Side-chain swaps in an antibody Fv against a ribosomal subunit interface protein

The target was a bacterial ribosomal subunit interface protein, possibly a single domain of it. The modelled site covered several strands, their adjoining loops and the end of the C-terminal helix.

Target sequence: MRVSIAARSFKASNKLQDYATTEVQRLKKYFDNIIDCDIILSYQKENKTCEILLTVYGTVLKAKDQKDDFYKSINSTVNKLEQQVKKYKQKMRKR

Starting Fv: VH: QVQLVQSGAEVKKPGASVKVSCKAFGYTFTNSMMHWVRQAPGQGLEWVGWIHDKFSKINYAQKFQGRVTMTRDTSISTAYMELSRLRSDDTAVYYCARTNERTGAMDIWGQGTMVTVSS VL: DIQMTQSPSSVSASVGDRVTIACRASESVNSYLNWYQQRPGKAPQLLIYAASNLQSGVPSRFSGSGSGTDFTLTINSLQPEDFATYYCQQFYSLPITFGGGTKLEIK

Predicted complex (target, then binder):
């Protein structure tokens, strides 16, 4: 799984980038055909937004969340993607 | 009926560019990948790259990186592939093909566009 | 890149025969392998997705099997319309890669 991180209008620390990378690797537990993961971090005032585009071979799964802290927004966004990955795997096997 | 209809055949000289279009008819799709696959005369299938239906997500095969550009106009359900700095070994039929988002397989193919590069 | 090797490159057979075509991946693709049929002068058409699932509208004489690195396409009771070239394709990782094709010719 290729992971890329884009921070819009700021420079993400190495610690933040490592956290984001580690969190998205959890998704491999639920589906073995995740091709790309694009993480987009942005903020405006106190709103720290994480958007993740997760490429599986048939489509892209997208989740987005914002919190007052990037670690929280990343975790929340990954949790949303986890549910989508589980549903996608089920749809793939059935049809 | 779902169809992909491609633009007509093209004859180009080395060094030129070509832009092939692929228009979708017969259903609304919002979350598929559009692939471009080529086939030189008498040869097999070669993946050129893909572009997502909705998001700005694109991947090219390394061989074409720097020479290929894939774009899309969602308002008219049309995908485009542009290949620049053409050479004679780019002569091929170029297909667009869409994945079924549930299965990930290319279940709908365009009719192909012959691109001939000759001096 | 994952290389896909098909064998044989061509096969000559008669109507009614049973034909088996092999596809081998250079590394595991789990079950993420598709099969396509290409009749002369036509675009490819999907036959089998995810190793063993028959695409809608494809006759039941076609079947796929395998996982990991070794896959087969089987045609039972060959019909005149089955004379074509067959390609396997992995979709486990980028770049997407196809086998070299197997041309099925009438004897």
């Amino acid at each position: 799984m290729r992971v890329s991180i884009a921070a819009r209008s700021f420079k993400a620390s190495n610690k933040l980038q490592d956290y984001a990378t580690t969190e998205v690797q959890r998704l491999k537990k639920y589906f073995d055909n995740i091709i790309d993961c694009d993480i987009i971090l942005s903020y405006q005032k106190e709103n720290k937004t994480c958007e993740i585009l997760l490429t599986v071979y048939g489509t892209v799964l997208k989740a987005k969340d914002q919190k007052d802290d990037f670690y929280k927004s990343i975790n929340s966004t990954v949790n949303k993607l986890e549910q989508q990955v589980k549903k996608y795997k089920q749809k793939m096997r059935k049809r | 009926q779902v169809q992909l209809v491609q633009s007509g055949a093209e004859v180009k000289k080395p060094g030129a560019s070509v832009k092939v279009s692929c228009k979708a008819f017969g259903y609304t799709f919002t979350n598929s990948m559009m692939h471009w696959v080529r086939q030189a005369p008498g040869q097999g299938l070669e993946w050129v790259g893909w572009i997502h239906d909705k998001f700005s997500k694109i991947n090219y095969a390394q061989k074409f990186q720097g020479r290929v550009t894939m774009t899309r106009d969602t308002s008219i359900s049309t995908a485009y592939m542009e290949l620049s700095r053409l050479r004679s070994d780019d002569t091929a039929v170029y297909y667009c093909a869409r994945t079924n988002e549930r299965t990930g397989a290319m279940d709908i193919w365009g009719q192909g566009t012959m691109v001939t590069v000759s001096s | 890149d994952i290389q896909m090797t098909q064998s044989p490159s061509s096969v000559s057979a008669s109507v009614g025969d049973r034909v088996t075509i092999a596809c081998r991946a250079s590394e595991s693709v789990n079950s993420y392998l598709n099969w396509y049929q290409q009749r002369p002068g036509k675009a490819p058409q999907l036959l089998i997705y995810a190793a063993s699932n028959l695409q809608s509208g494809v006759p039941s004489r076609f079947s796929g099997s395998g996982s990991g690195t070794d896959f087969t396409l089987t045609i039972n009771s060959l019909q005149p319309e089955d004379f074509a070239t067959y390609y396997c394709q992995q979709f486990y990782s980028l770049p997407i890669t196809f086998g070299g094709g197997t041309k099925l010719e009438i004897k």

Every structure and outcome here was computed, and none was measured. Numbering is sequential along each chain, not by an antibody scheme. Binder residues are marked VH or VL, and unmarked residues belong to the target.

1. The first variant combined VH p.Thr99Arg with VL p.Asn30Asp and p.Phe91Tyr. VH Thr99 had rested on Gly58, VL Asn30 had hydrogen-bonded to Asp32, and VL Phe91 had contacted Asn33 and Tyr57. Predicted affinity fell sharply from the start. The complex could not be modelled reliably, so crowding by arginine and repulsion between aspartates were only possibilities.

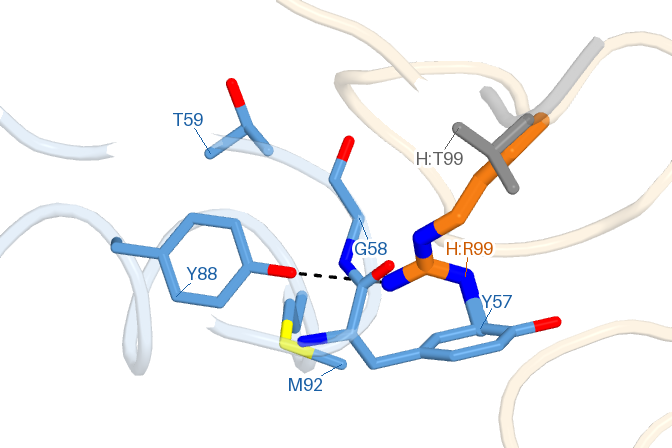
VH p.Thr99Arg near Tyr57, Gly58 and Thr59, with the old side chain gray, the new one orange and target residues blue. Only one of the repeated predictions is pictured each time, with dashes for its possible hydrogen bonds; the description keeps to bonds found in a majority of the models.

2. VH p.Arg102Thr came with VL p.Tyr32Arg and p.Tyr49Phe. VH Arg102 and VL Tyr49 had lain near Arg95, while VL Tyr32 had contacted Asp32, Asn33, Tyr57 and Met92. Predicted binding was essentially unchanged. The threonine met Lys91, the phenylalanine met Arg95, and the new arginine formed a salt bridge with Asp32. Better charge pairing may have offset lost packing on Asn33 and Met92.

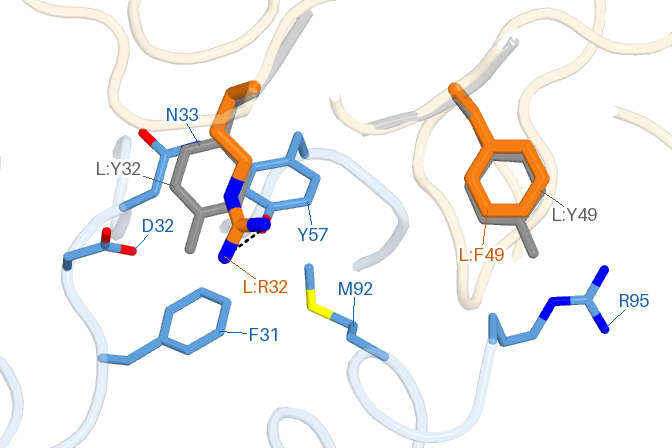
VL p.Tyr32Arg and p.Tyr49Phe, with Asp32, Tyr57 and Arg95.

3. VH p.Asn31Trp and p.Gly104Phe replaced an asparagine hydrogen-bonded to Thr59 and the Val60 backbone, and a glycine that grazed Tyr57 and Gly58. Predicted binding was reduced. The phenylalanine reached Gly58, Tyr88 and Met92, but the tryptophan only brushed Thr59. The lost hydrogen bonds probably outweighed the added packing.

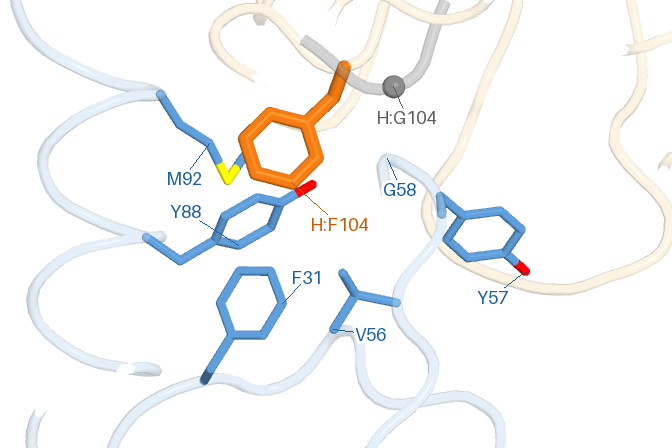
VH p.Gly104Phe, with Gly58, Tyr88 and Met92.

4. VH p.Glu101Ser was paired with VL p.Asn30Lys. The glutamate had made a backbone hydrogen bond to Tyr88, and the asparagine had bonded to Asp32. Predicted affinity held steady. Serine kept the backbone bond and lysine formed a salt bridge with Asp32, apparently an even trade.

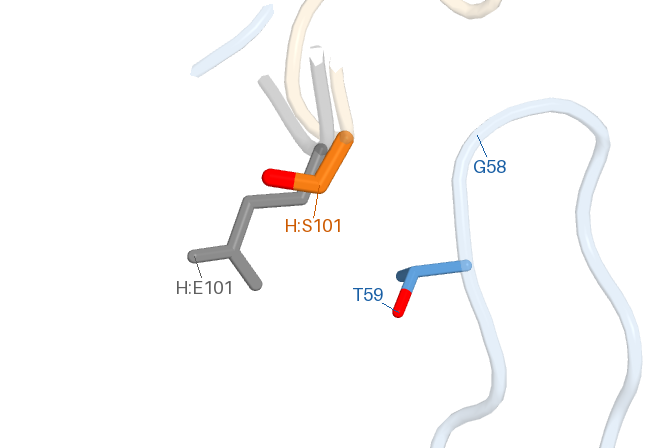
VH p.Glu101Ser beside Gly58 and Thr59.

5. The next swaps were VH p.Met33Phe and p.Glu101Ile, with VL p.Tyr49Arg. The methionine had touched Thr59, the glutamate backbone had bonded to Tyr88, and the framework tyrosine had skimmed Arg95. Predicted affinity rose, and this became the working design. VH Phe33 spread across Thr55, Gly58, Thr59 and Val60, while VH Ile101 added packing on Thr59 and VL Arg49 made little contact. Fuller coverage around Thr59 was the likely benefit.

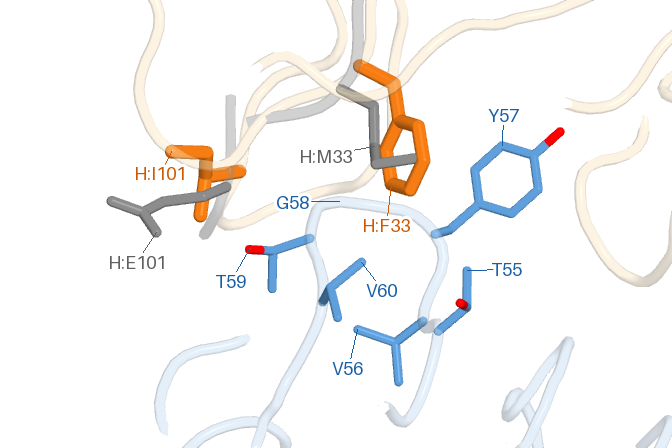
VH p.Met33Phe and p.Glu101Ile, with the stretch from Thr55 to Val60.

6. VH p.Phe55Tyr, p.Arg102Phe and p.Gly104Gln followed. VH Phe55 had lain against Leu53, Val60 and Lys62, whereas the arginine had scarcely reached the helix and the glycine had grazed Tyr57 and Gly58. Predicted binding was improved, and all three were carried forward. VH Tyr55 kept the same partners, VH Phe102 leaned on Tyr88 and Lys91, and VH Gln104 met Tyr57 and Gly58. CDR-H3 plausibly gained by filling space and shedding a positive charge near a basic helix end.

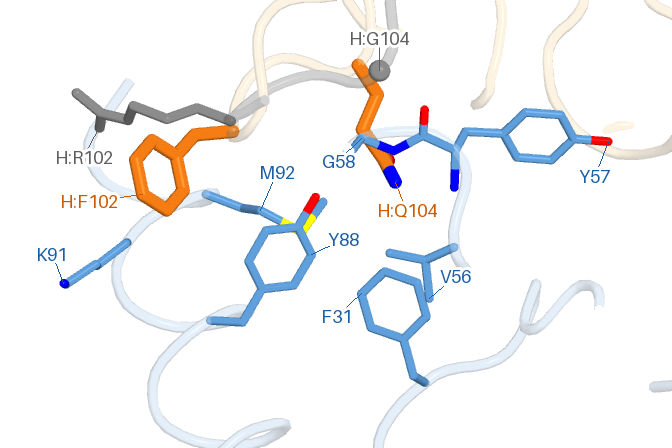
VH p.Arg102Phe and p.Gly104Gln, with Tyr57, Gly58, Tyr88 and Lys91.

7. VH p.Phe33Met and p.Tyr55Phe restored two starting residues. VH Phe33 had covered Thr55 and Tyr57 through Val60, and VH Tyr55 had touched Leu53, Val60 and Lys62. Predicted affinity fell. Methionine reached only Thr59, phenylalanine lost Leu53, and VH Asn31 gave up its side-chain hydrogen bonds. This suggested that the ring at VH 33 mattered, although neither swap was isolated.

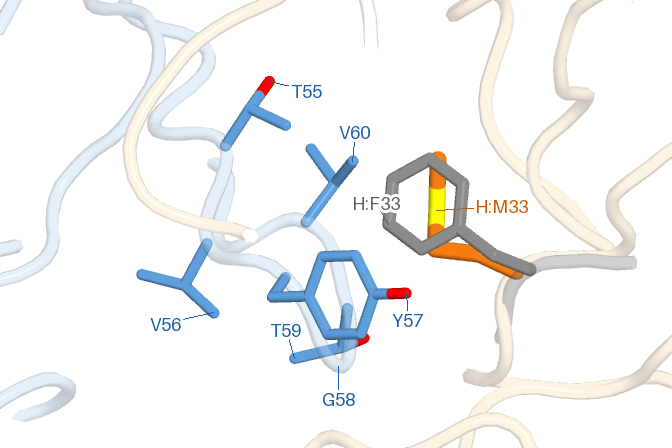
VH p.Phe33Met, with Thr55 through Val60.

8. VH p.Ile101Glu and VL p.Phe91Tyr changed residues that had contacted Thr59 and Tyr88, and Asn33 and Tyr57, respectively. There was no clear change in predicted binding. Glutamate kept both partners, and tyrosine kept Tyr57 but lost the backbone bond to Asn33. Tyr57 lost other CDR-L3 contacts while gaining VH His35 and VH Thr99, perhaps in compensation.

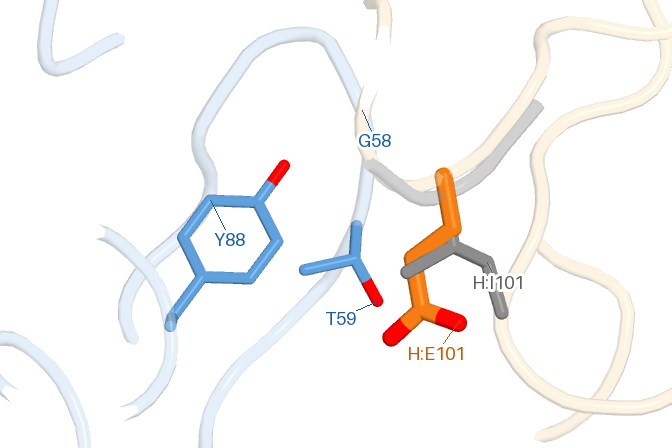
VH p.Ile101Glu near Gly58, Thr59 and Tyr88.

9. This variant carried VH p.Asn31His, p.Lys57His and p.Phe102Ile. The asparagine had bonded to Thr59 and Val60, the lysine had formed salt bridges with Asp36 and Asp38, and the phenylalanine had touched Tyr88 and Lys91. Predicted binding was greatly reduced. Isoleucine still packed along the helix, but the histidines reproduced neither the salt bridges nor the side-chain hydrogen bonds. Those polar losses were the likeliest cause.

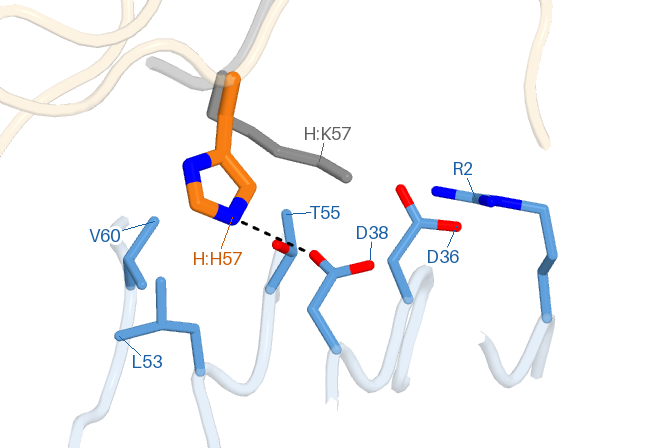
VH p.Lys57His, with Asp36, Asp38, Leu53 and Val60.

10. VH p.Phe33Ile and p.Tyr55Arg replaced the rings lying over the Tyr57 loop and the Leu53, Val60 and Lys62 patch. A large fall in predicted affinity followed. Isoleucine retained only Gly58 and Thr59, arginine found no stable partner, and VH Asn31 lost part of its hydrogen bonding. Neither a short branched chain nor a flexible charged one seemed able to stand in for a flat ring.

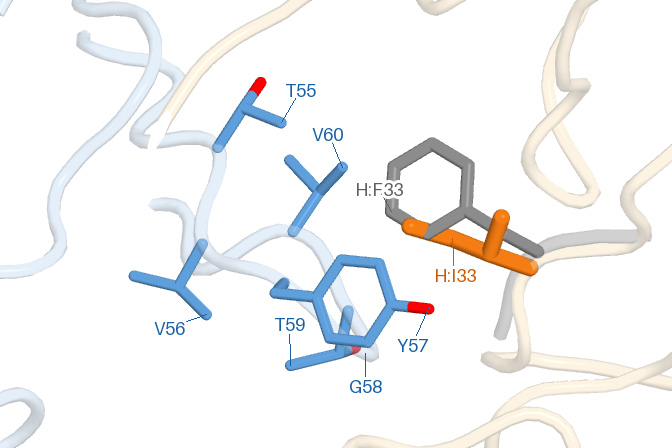
VH p.Phe33Ile beside Tyr57, Gly58 and Thr59.

11. VL p.Tyr32Phe, p.Ser93Tyr and p.Leu94Asp came together. VL Tyr32 had hydrogen-bonded to Asp32, the other two had made backbone bonds to Tyr57, and the leucine had also packed against Ile35 and Tyr57. Predicted binding was reduced. Phenylalanine lost the Asp32 bond, VL Tyr93 hardly met Tyr57, and aspartate bonded to Tyr57 but left Ile35. The missing bonds, or a charge near a nonpolar patch, may have been responsible.

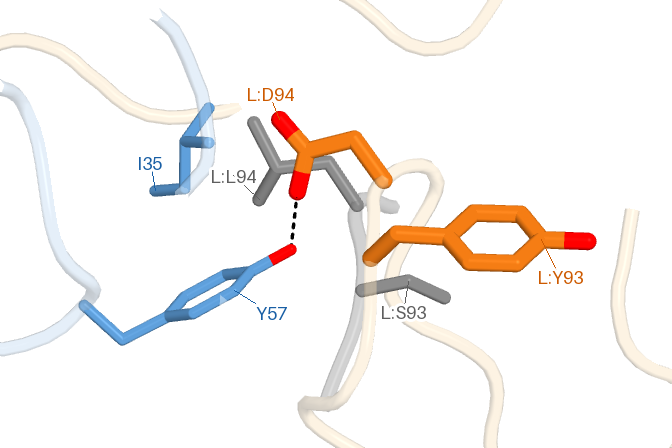
VL p.Leu94Asp and p.Ser93Tyr, with Ile35 and Tyr57.

12. VH p.Ile101Leu and p.Gln104Leu accompanied VL p.Tyr32Trp. The isoleucine had contacted Thr59 and Tyr88, the glutamine Tyr57 and Gly58, and the tyrosine Asp32 and Asn33. Predicted affinity fell steeply. VH Leu101 kept its partners, VH Leu104 traded Gly58 for Met92, and tryptophan reached Phe31 and Tyr57. VH Phe33 and VL Leu94 each lost a contact with Tyr57, so the new shapes may have disturbed the fit around it.

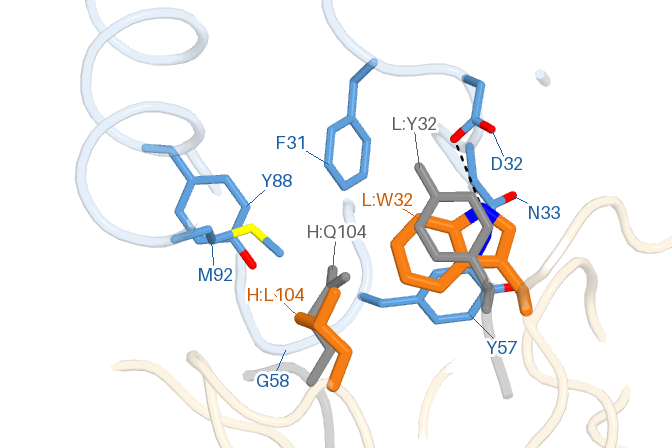
VH p.Gln104Leu and VL p.Tyr32Trp, with Phe31, Asp32, Tyr57 and Met92.

13. VH p.Phe33Arg, p.Phe102Tyr and p.Gln104Gly altered two residues on the Tyr57 loop and, at VH 102, one against Tyr88 and Lys91. Predicted binding was much reduced. Arginine hydrogen-bonded to the backbone of Val56, Tyr57 and Thr59, and tyrosine stayed on the helix, but glycine made almost no contact. The new bonds apparently could not repay the lost packing and the cost of burying a charge.

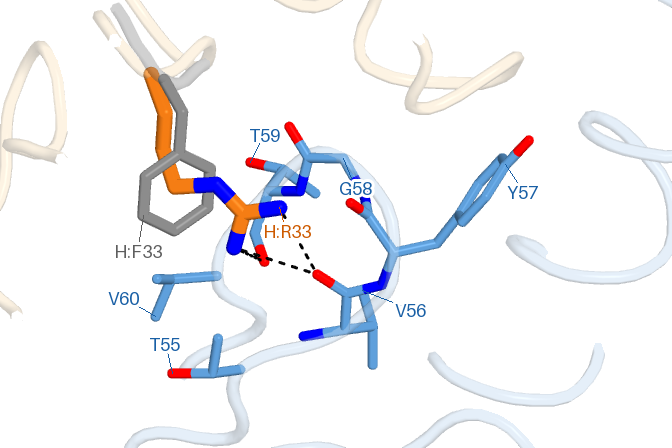
VH p.Phe33Arg, with Val56, Tyr57 and Thr59.

14. VL p.Arg49Tyr and p.Phe91Tyr replaced an arginine by then bonded to the Arg95 backbone and a phenylalanine contacting Asn33 and Tyr57. Predicted affinity rose, and both swaps entered the working design. VL Tyr49 only skimmed Arg95, VL Tyr91 kept the same partners, and VH Thr99 and VH Phe102 gained Gly58 and Met92, respectively. The local contacts did not explain the rise, and VL Tyr91 had brought no net gain with a different companion in variant 8.

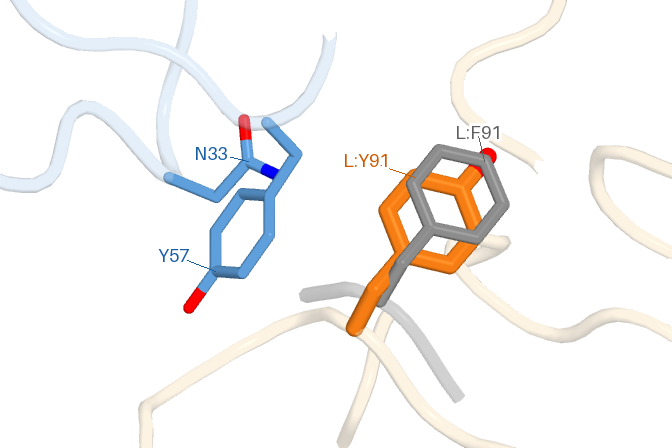
VL p.Phe91Tyr beside Asn33 and Tyr57.

15. VH p.Ser32Leu and p.Thr99Ser were combined with VL p.Leu94Thr. VH Ser32 had grazed Gly58, VH Thr99 had rested on it, and VL Leu94 had contacted Tyr57. Predicted affinity dropped a long way. Both new VH residues merely brushed Gly58, which VH Gln104 also left, while VL Thr94 held on to Tyr57. Looser packing at Gly58 may have contributed, but the contacts hardly accounted for so large a fall.

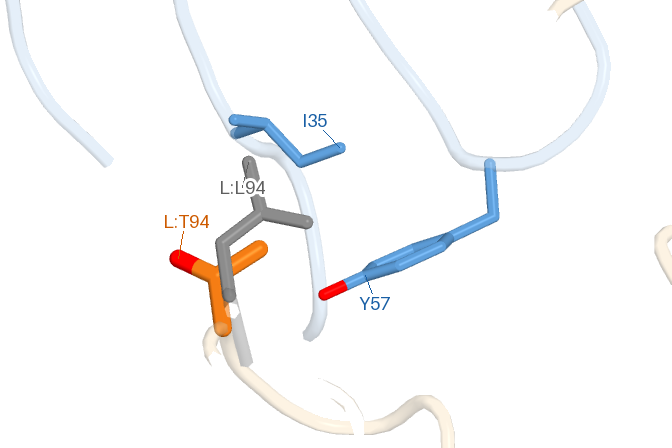
VL p.Leu94Thr near Ile35 and Tyr57.

16. VH p.Asp53Ala came with VL p.Asn30Ser and p.Tyr92Lys. The aspartate had lacked a stable partner, the asparagine had bonded to Asp32, and the tyrosine had touched Asn33. Predicted binding stayed about level. Alanine and serine made no lasting contact, while lysine made a backbone bond to Tyr57. VH Asn31 lost its side-chain bonds, but a new bond from VH His52 to Thr59 may have compensated.

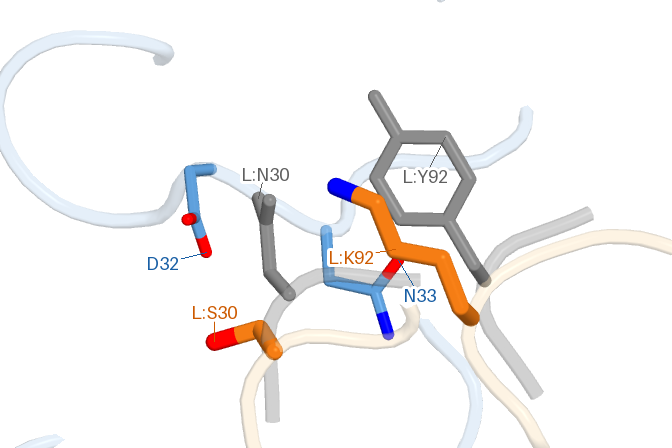
VL p.Tyr92Lys and p.Asn30Ser, with Asp32 and Asn33.

17. VH p.Asn31Asp, p.Phe33Arg and p.Gln104Gly were made together. The asparagine had bonded to Thr59 and Val60, the phenylalanine had covered the Tyr57 loop, and the glutamine had linked that loop to Tyr88 and Met92. Predicted binding was severely reduced. Aspartate kept only the backbone bond to Thr59, arginine again bonded to the target backbone, and glycine made little contact. VH Phe102 also lost Tyr88 and Met92, suggesting a looser fit at both loop and helix.

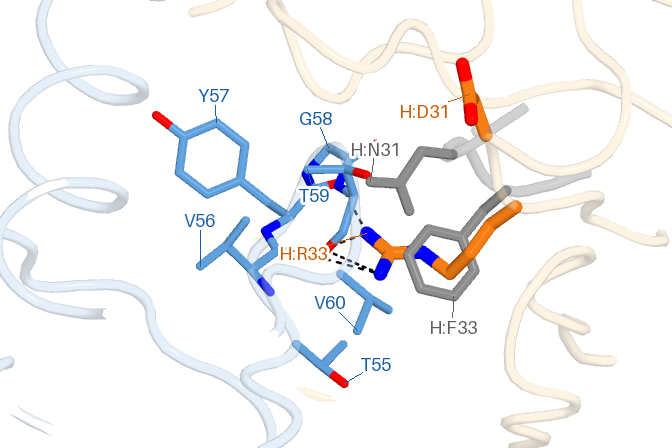
VH p.Phe33Arg and p.Asn31Asp, with Thr55 through Val60.

The best design was variant 14, with a confidently modelled interface and predicted affinity far above the start. It retained VH p.Met33Phe, p.Phe55Tyr, p.Glu101Ile, p.Arg102Phe and p.Gly104Gln, plus VL p.Phe91Tyr.

Final Fv: VH: QVQLVQSGAEVKKPGASVKVSCKAFGYTFTNSFMHWVRQAPGQGLEWVGWIHDKYSKINYAQKFQGRVTMTRDTSISTAYMELSRLRSDDTAVYYCARTNIFTQAMDIWGQGTMVTVSS VL: DIQMTQSPSSVSASVGDRVTIACRASESVNSYLNWYQQRPGKAPQLLIYAASNLQSGVPSRFSGSGSGTDFTLTINSLQPEDFATYYCQQYYSLPITFGGGTKLEIK

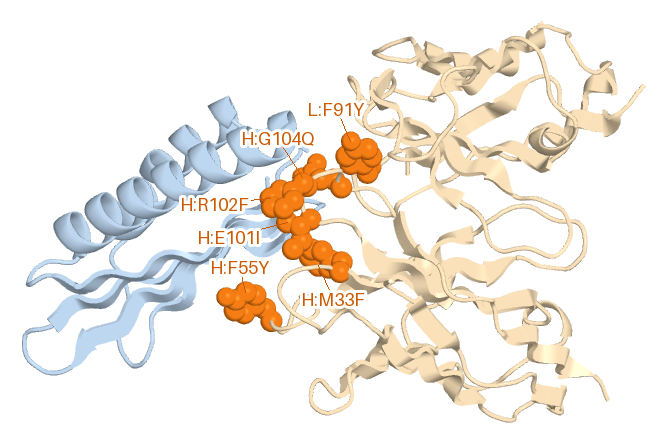
The final complex, with the target pale blue, the binder pale orange and side chains that differ from the start as orange spheres.

The predictions favored a binder that enclosed Tyr57, Gly58 and Thr59, although grouped swaps left each individual preference an inference. That meant phenylalanine at VH 33 over the loop, tyrosine at VH 55 on the strands, and phenylalanine at VH 102 on the helix, with glutamine at VH 104 spanning loop and helix. VH Trp50, VL Tyr91 and VL Leu94 surrounded Tyr57, and VH Thr99 fitted against Gly58. The favored polar contacts were VH Lys57 with Asp36 and Asp38, VH Asn31 with Thr59 and Val60, and VL Tyr32 with Asp32. VH 101 and VL 30 accepted several side chains. The predictions disfavored combinations that removed the VH 33 ring or the VH 57 charge, replaced VH Asn31, VH Thr99 or VH Gln104, or put a small polar residue at VL 94, even when new contacts appeared.